Refining a minibinder against an alpha/beta fold hydrolase

The target was an alpha/beta fold hydrolase from Alphaproteobacteria.

Target sequence: MAVNTEALVLLPALLCDSRLFRHQIDALNGQLPVIVPDISTFDRFEDMAVSVIASLPPAFALVGNSMGGYLALEIVRRVPKRVTHLALVGTNAYADPPEAHQKRKQAIRLAEAGRFDQFIEGYVQAALYPAHVDRDGPLMATMAKDLGPDVLIRHQKAIMGRRDSTELLSAISVPVSVLCGSQDVLSSPSVHQDMAQAISGAEFREIENCGHLAPLEAPEVVTQALKDLLAR

Starting binder sequence: DILKEIIEENDEDKFFALLDEVFKEIKELREKIKKSKEGSEESKRYEKKLNENSEIYRSIFFGYLNYFGDGFE

Predicted complex (target, then binder):
């Protein structure tokens, strides 16, 4: 049965905004409306999801990168019949493991100690494939600086408190694309393989020479994957 | 080796000082590269030093995130 997808909804990674998806927006904006919701004021994914859902048309395709993938799964939980296509990029479906909480508390501590610029540099170095740092790092840093340390603090709290969504995966029946950079040290390729195996009919792509921010780091590959997804 | 010493001492203030020092060096190297001729031997030397300092910074950053997490108790 054909579903009338009314918008493509792009959910950004931590400390990113629409500029993360600039290449995809440029390529797809003529095909259907592209929406990048502002989630900067929330510290819980449940509240983010309610707000985003209220702003969306009845039927939409959903793309989440990293933190945006956590939000995407919360949206799928709440309005599964409204999601027509799903892309999960550089992300996972698990609750935040307890050992990750310490790293997030330390990120908050850096921001509170007035070392947000130092955190941004470390995050750029951790998130990007090394060869992309000079090319893509400046934009990543600019987005983070524009959003600011309070957004970092709120979103780290949201990430720590997120629900495990692994039980949702087997119920997803729409076209799904799962994308991972082969060099993603924050969300491994094996985590993505597990997600793809749990989702009936999901396509998995591992992107060579690509880190955590695939929409920025491998724009042609991600753009084509989204076109392919929307055609299914 | 300096990172090993800081981690073994569990000294967060020295960790921040090292992070700040390497960050300052990275910023200075980026400025020197901007002022140099693209592709020159001078530019290549600064780029090599930038890569080295970036690797050090990443190691310090992950060291902080991985080793000082229990300081909130």
């Amino acid at each position: 049965m054909a579903v009338n997808t009314e918008a493509l909804v792009l959910l950004p990674a931590l400390l990113c905004d629409s500029r993360l998806f600039r290449h995809q927006i440029d390529a797809l904006n003529g095909q259907l409306p592209v929406i990048v919701p502002d989630i900067s004021t929330f510290d819980r994914f449940e509240d983010m999801a309610v707000s985003v859902i209220a702003s969306l048309p009845p039927a939409f395709a959903l793309v989440g990168n990293s933190m945006g993938g956590y939000l995407a799964l919360e949206i799928v939980r709440r309005v599964p019949k409204r999601v027509t296509h799903l892309a999960l990029v550089g992300t996972n479906a698990y609750a935040d493991p307890p050992e990750a909480h310490q790293k997030r508390k330390q990120a908050i501590r850096l921001a509170e100690a007035g070392r947000f610029d130092q955190f941004i540099e470390g995050y750029v170095q951790a998130a990007l494939y090394p060869a992309h740092v000079d090319r893509d790092g400046p934009l990543m840093a600019t987005m983070a600086k524009d959003l600011g340390p309070d957004v970092l603090i709120r979103h780290q709290k949201a990430i720590m408190g997120r629900r495990d969504s692994t039980e949702l995966l087997s119920a997803i029946s729409v076209p799904v694309s799962v994308l991972c950079g082969s060099q993603d040290v924050l969300s491994s390729p094996s985590v993505h393989q597990d997600m793809a195996q749990a989702i009936s009919g999901a396509e998995f792509r591992e992107i060579e020479n690509c880190g955590h921010l695939a929409p920025l780091e491998a724009p042609e590959v991600v753009t084509q994957a989204l076109k392919d997804l929307l055609a299914r | 080796d300096i990172l090993k010493e800081i981690i073994e001492e569990n000294d967060e203030d020295k960790f921040f000082a090292l992070l700040d020092e390497v960050f300052k060096e990275i910023k200075e190297l980026r400025e020197k590269i901007k002022k140099s001729k693209e592709g020159s031997e001078e530019s290549k030397r600064y780029e090599k030093k930038l890569n080295e300092n970036s690797e050090i910074y990443r190691s310090i950053f992950f060291g902080y995130l991985n080793y000082f997490g229990d300081g909130f108790e």

Every structure and every change in binding described here was predicted by computer, and none was measured.

The first candidate changed F to Q at position 72, and it came out ahead of the starting design in the prediction. In a loop near the binder's end, F72 had rested against the target's K105, Q106 and R109, whereas Q72 found no lasting partner. Elsewhere, binder E12 gained a salt bridge to target R115 and binder R30 reached target V133, while Y57 and R58 each lost a contact. The ring may have been holding the binder in a less favorable position. The Q72 design became the incumbent, the best so far and the base for further substitutions.

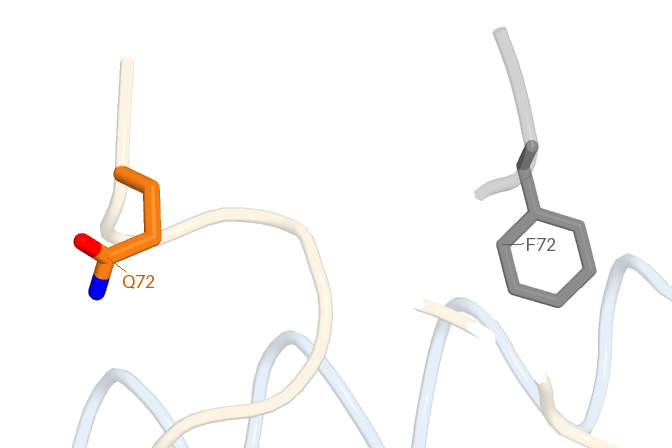
F to Q at position 72, with the old side chain in gray and the new in orange; target residues would be blue, but none is close enough to be drawn. Throughout, dashed lines are the polar contacts of just the one model drawn; the description keeps to bonds found in a majority of the models.

Next door, E to N at position 73 left the prediction about level with the incumbent. Neither side chain held a consistent contact with the target, so the charge on the binder's terminal residue seemed to matter little. E73 stayed.

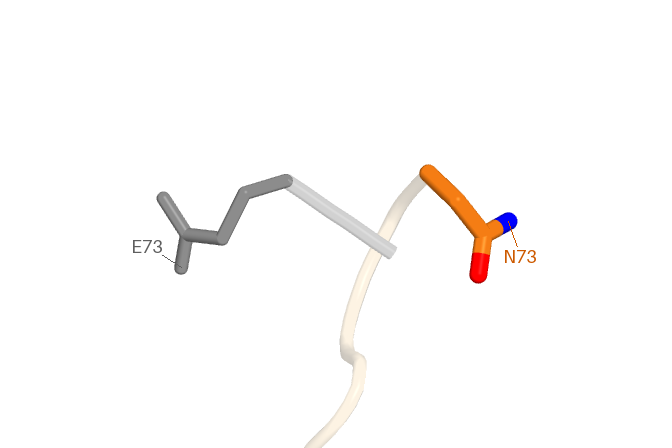
E to N at position 73, with no target residue near enough to appear.

A candidate combining R to M at position 30 with N to F at position 66 fell far behind, and could not be placed on the target with any certainty. Binder R30 had formed a salt bridge with target D134, hydrogen bonded to Q125 and the backbone of P130, and lain against V133. Methionine cannot replace that polar network. Binder N66 had only grazed the target's E99, Q102 and K103, a polar patch that might not welcome a bulky ring. Either substitution could have been responsible, and both were dropped.

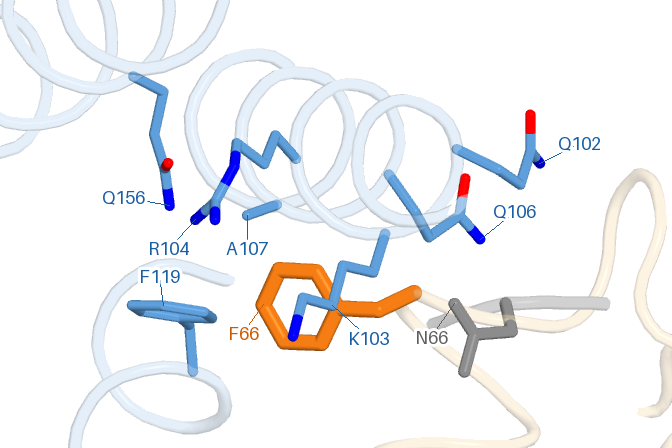
N to F at position 66, with the variant overlaid on the earlier complex near target residues including Q102, K103, Q106 and F119.

With F to R at position 16, the prediction again put the candidate far behind. F16, on the binder's second helix, had nestled against the target's L110, R115 and Q118. The arginine kept only R115, bringing two positive charges together, and the binder moved. Binder D20 picked up a salt bridge to target R115 as E12 lost its own. Repulsion and the loss of a nonpolar partner for L110 probably both contributed.

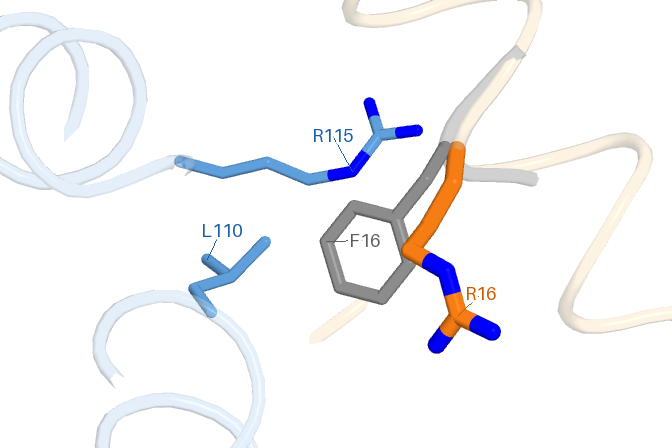
F to R at position 16, beside target residues L110 and R115.

Y to W at position 57 came out behind as well. From the binder's third helix, Y57 had lain over target G122 and Q125. Tryptophan kept G122 but traded Q125 for Q118 and E121, and the binder settled differently, with its F16 and F23 losing their respective contacts to target Q118 and Q125. Glycine leaves a shallow space on a helix surface, and the larger ring apparently fitted it less well than tyrosine.

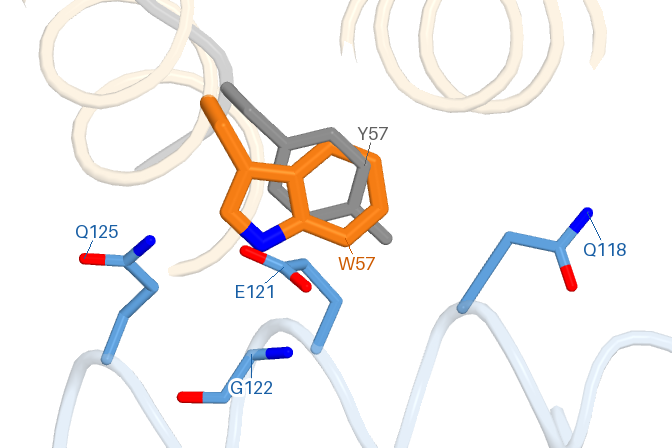
Y to W at position 57, with target residues Q118, E121, G122 and Q125.

The next candidate made two substitutions, L to M at position 50 and L to M at position 65, and it trailed the incumbent in the prediction. Binder M50 touched target P130 just as leucine had. Binder M65 kept the target's K103 and Q106, added A107, L110 and F119, and made a backbone hydrogen bond with K103. Binder F62 also reached target V185, although Y64 lost its contact with target L110. The wider reach of M65 did not translate into better predicted binding.

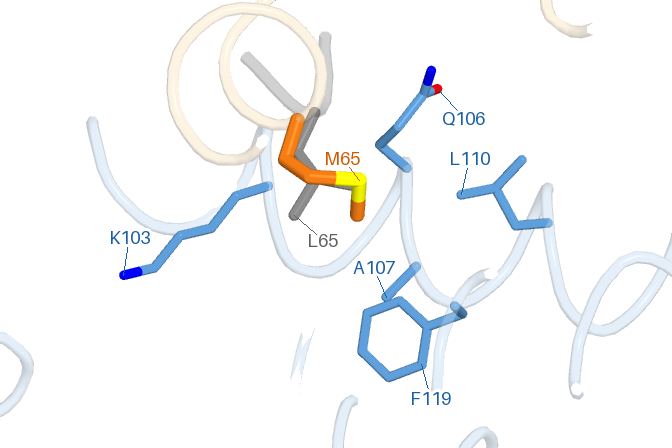
L to M at position 65 in the double substitution, among target residues K103, Q106, A107, L110 and F119.

On its own, L to M at position 65 landed far behind. M65 again made the backbone hydrogen bond and reached target A107 and F119, but the binder lost the salt bridge from its E12 to target R115 and the contact from its L50 to target P130. Perhaps the longer, more flexible side chain seated the helix less well than branched leucine, though the local contacts do not explain such a large drop. The comparison suggested that M50 had softened the damage in the previous candidate. Both leucines were retained.

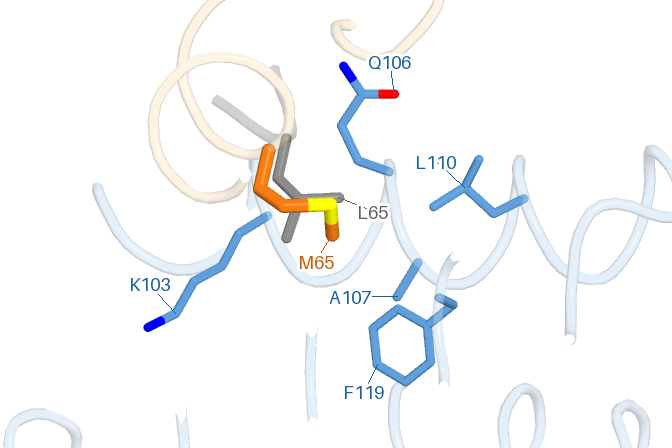
L to M at position 65 alone, with target residues K103, Q106, A107, L110 and F119.

Pairing F to E at position 61 with F to Y at position 68 left the candidate far behind, with no reliable predicted placement on the target. Binder F61 had sat against the target's F119, G122 and Y123, a largely nonpolar patch where burying a carboxylate would be costly. Binder F68 had hydrogen bonded to target Q106 through its backbone, which tyrosine could in principle also do. Chemistry made E61 the likelier cause, but this candidate could not separate the two.

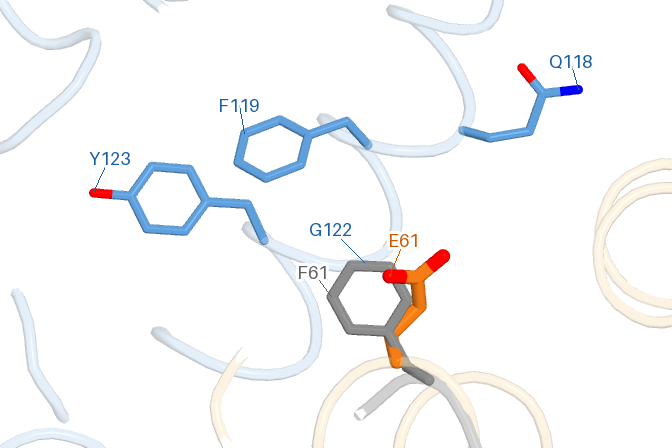
F to E at position 61, near target residues Q118, F119, G122 and Y123.

F to L at position 61 also came out far behind in the prediction. Leucine held on to target G122 but lost both aromatic neighbors, F119 and Y123. The binder slid into another arrangement, where new contacts from its L19 and D20 to target Q118 did not compensate. Being hydrophobic was evidently not enough here, and the patch seemed to need the reach and flat face of a ring.

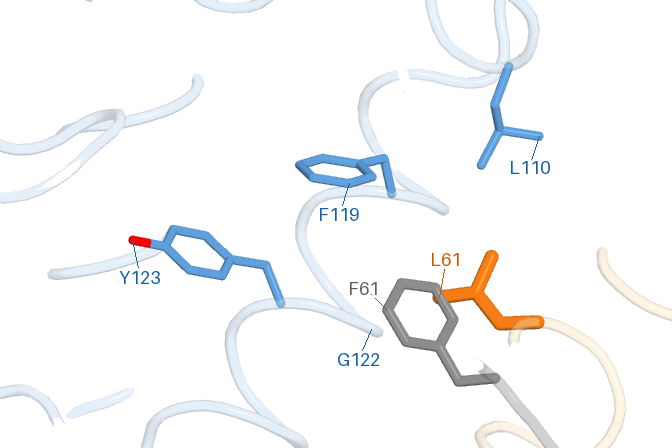
F to L at position 61, with target residues L110, F119, G122 and Y123.

Y to L at position 57 finished behind the incumbent. The binder adopted a different orientation, with L57 touching target E121 and G122 instead of G122 and Q125. Both a larger and a smaller hydrophobic residue had now lost Q125 and fared worse, which suggested that tyrosine's particular shape suited this spot.

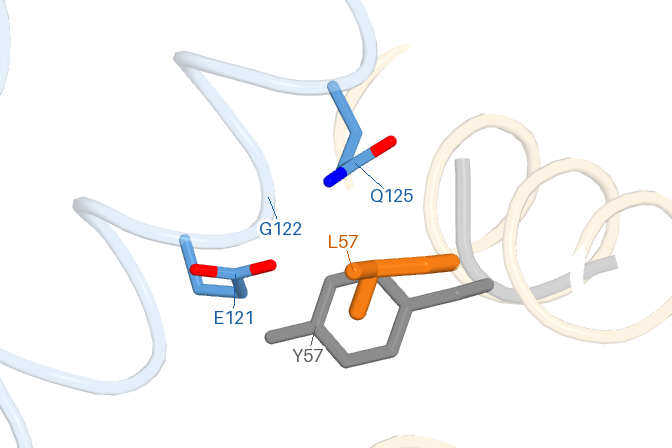
Y to L at position 57, next to target residues E121, G122 and Q125.

R to K at position 58 moved ahead in the prediction. Binder R58 had hydrogen bonded to the target backbone at Q125, A126 and L128 and had touched A126 and V185, while lysine merely leaned on Q125. The binder repositioned, bringing its F16 to target A113, its L19 to target Q118 and its D20 into a salt bridge with target R115, at the expense of some other contacts. Similar rearrangements had appeared in losing candidates, so the contacts offered no clear explanation for the gain. K58 joined Q72 in the new incumbent.

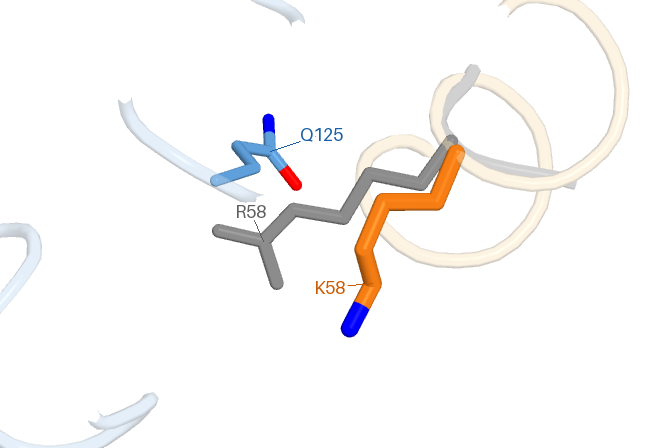
R to K at position 58, beside target residue Q125.

The prediction for F to W at position 61 was roughly a tie. Tryptophan kept the target contacts that phenylalanine made in this incumbent, L110, F119 and G122, and added a hydrogen bond to the backbone of G122. The binder shifted, and its E12 replaced D20 as the partner of target R115. Set beside the leucine result, this supported a preference for an aromatic side chain, with no evident reward for extra size. F61 remained.

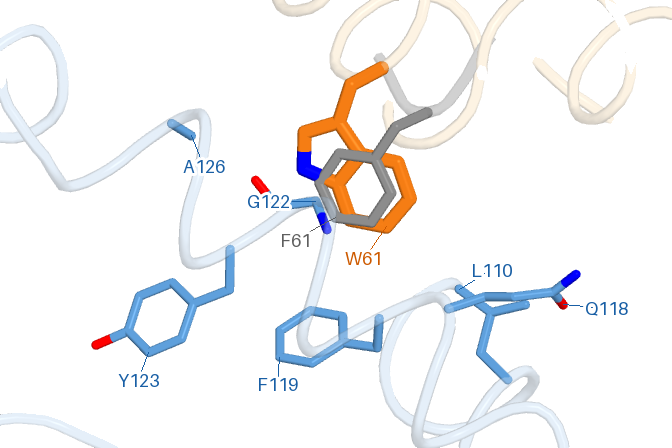
F to W at position 61, surrounded by target residues L110, Q118, F119, G122, Y123 and A126.

Y to V at position 64, together with F to I at position 68, came out far behind. Binder Y64 had covered the target's Q106 and L110, while the backbone of F68 had hydrogen bonded to Q102 and Q106. Valine only brushed Q106, and isoleucine barely reached either glutamine. These smaller, beta-branched residues may have both reduced coverage and altered the local backbone, though their separate effects were unknown.

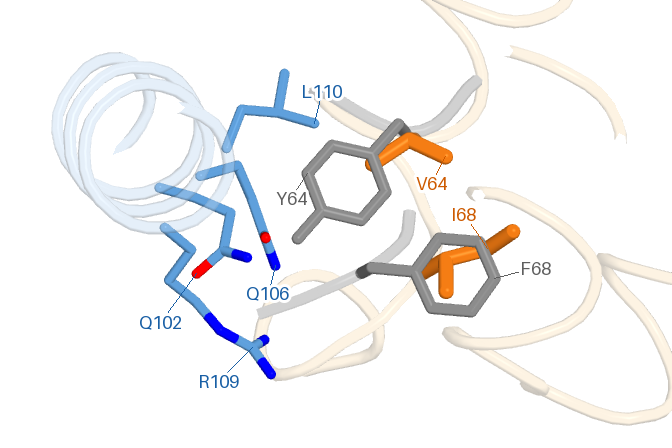
Y to V at position 64 and F to I at position 68, with target residues Q102, Q106, R109 and L110.

F to A at position 23 put the candidate behind in the prediction. The binder's ring had spread across the target's D117, Q118 and E121, whereas alanine made only a glancing contact with Q125. The binder moved, and its E12 and D13 took over from D20 in pairing with target R115. Even polar residues offer carbon surfaces for a ring to rest on, and losing that support plausibly outweighed the new salt bridges.

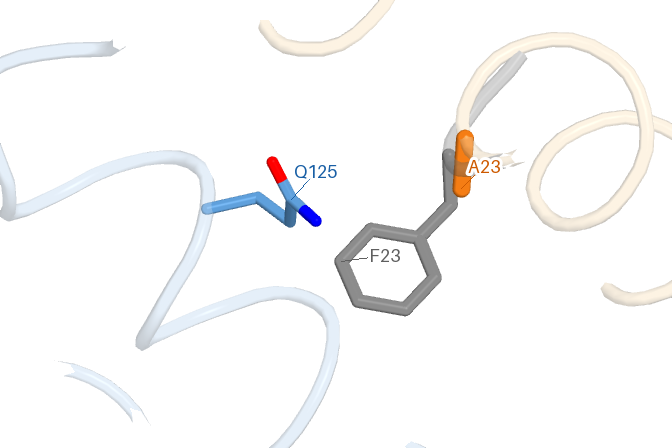
F to A at position 23, near target residue Q125.

A candidate with E to D at position 12 and N to M at position 51 came out ahead. Binder E12 had scarcely reached target R109, but the shorter D12 formed a salt bridge with it and also touched L110. Binder N51 had lacked a regular partner, while M51 lay against the target's Y129 and P130, ring surfaces well suited to a flexible nonpolar chain. As the binder adjusted, its N10 hydrogen bonded to target R109 and its D13 replaced D20 at target R115. Both substitutions made chemical sense, but neither was tested alone. They entered the incumbent together.

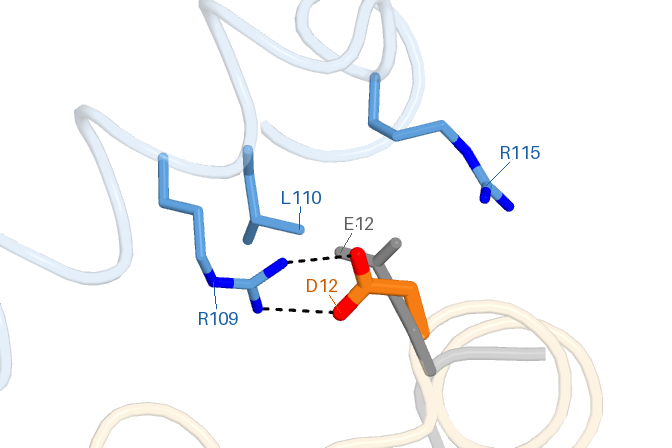
E to D at position 12, with target residues R109, L110 and R115.

N to E at position 66 made no appreciable difference to the prediction. Binder N66 had skimmed target Q102, and glutamate added only a faint contact with K103, without forming a salt bridge. This edge of the interface seemed to tolerate either polar residue, and N66 was kept.

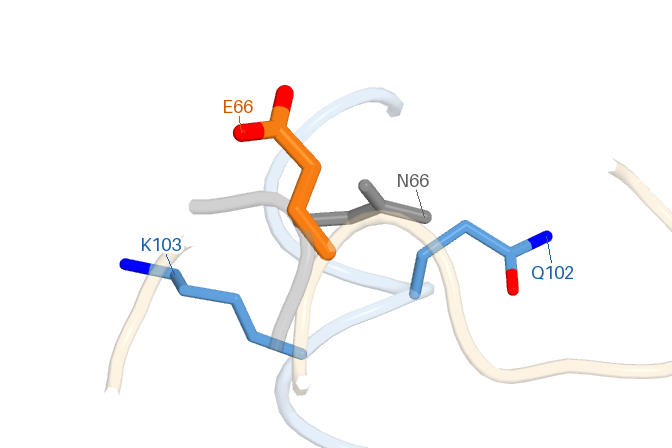
N to E at position 66, near target residues Q102 and K103.

The best design overall carried E to D at position 12, N to M at position 51, R to K at position 58 and F to Q at position 72. It came out far ahead of the starting binder in the prediction, with a confidently modelled interface.

Final binder sequence: DILKEIIEENDDDKFFALLDEVFKEIKELREKIKKSKEGSEESKRYEKKLMENSEIYKSIFFGYLNYFGDGQE

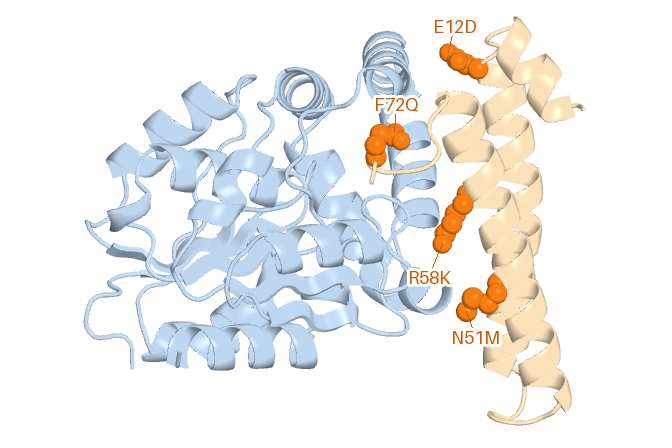
The whole final complex, with the target in pale blue, the binder in pale orange and the side chains that differ from the start as orange spheres.

For this target, the predictions favor a nonpolar center with matched charges on either side. The center needs an aromatic residue, F or W, at binder position 61 against target F119 and G122. Around it, they favor phenylalanine at 16 against target L110 and R115, tyrosine at 57 over target G122 and Q125, and leucine at 65 against target K103 and Q106. Binder F62 extends this surface to target A126, V185 and L186. F23 also did better than alanine, although it was not among the final design's main contacts.

On one side, the favored design meets the target's R109 and R115 with binder D12 and D13. On the other, it meets target D134 with binder R30 and K34, and covers target Y129 and P130 with M51. The support for D12 and M51 applies to the pair. Lysine is preferred to arginine at binder position 58, and glutamine to phenylalanine at 72, while 66 and 73 tolerated the polar swaps tried.

The predictions argue against a positive charge at binder position 16, a nonaromatic residue at 61, tryptophan or leucine at 57, methionine at 65, alanine at 23, and shrinking 64 and 68 together. They also discourage combining methionine at 30 with phenylalanine at 66. Extra contacts at a substituted residue were an unreliable guide, so each change is best judged by how the whole binder is predicted to sit.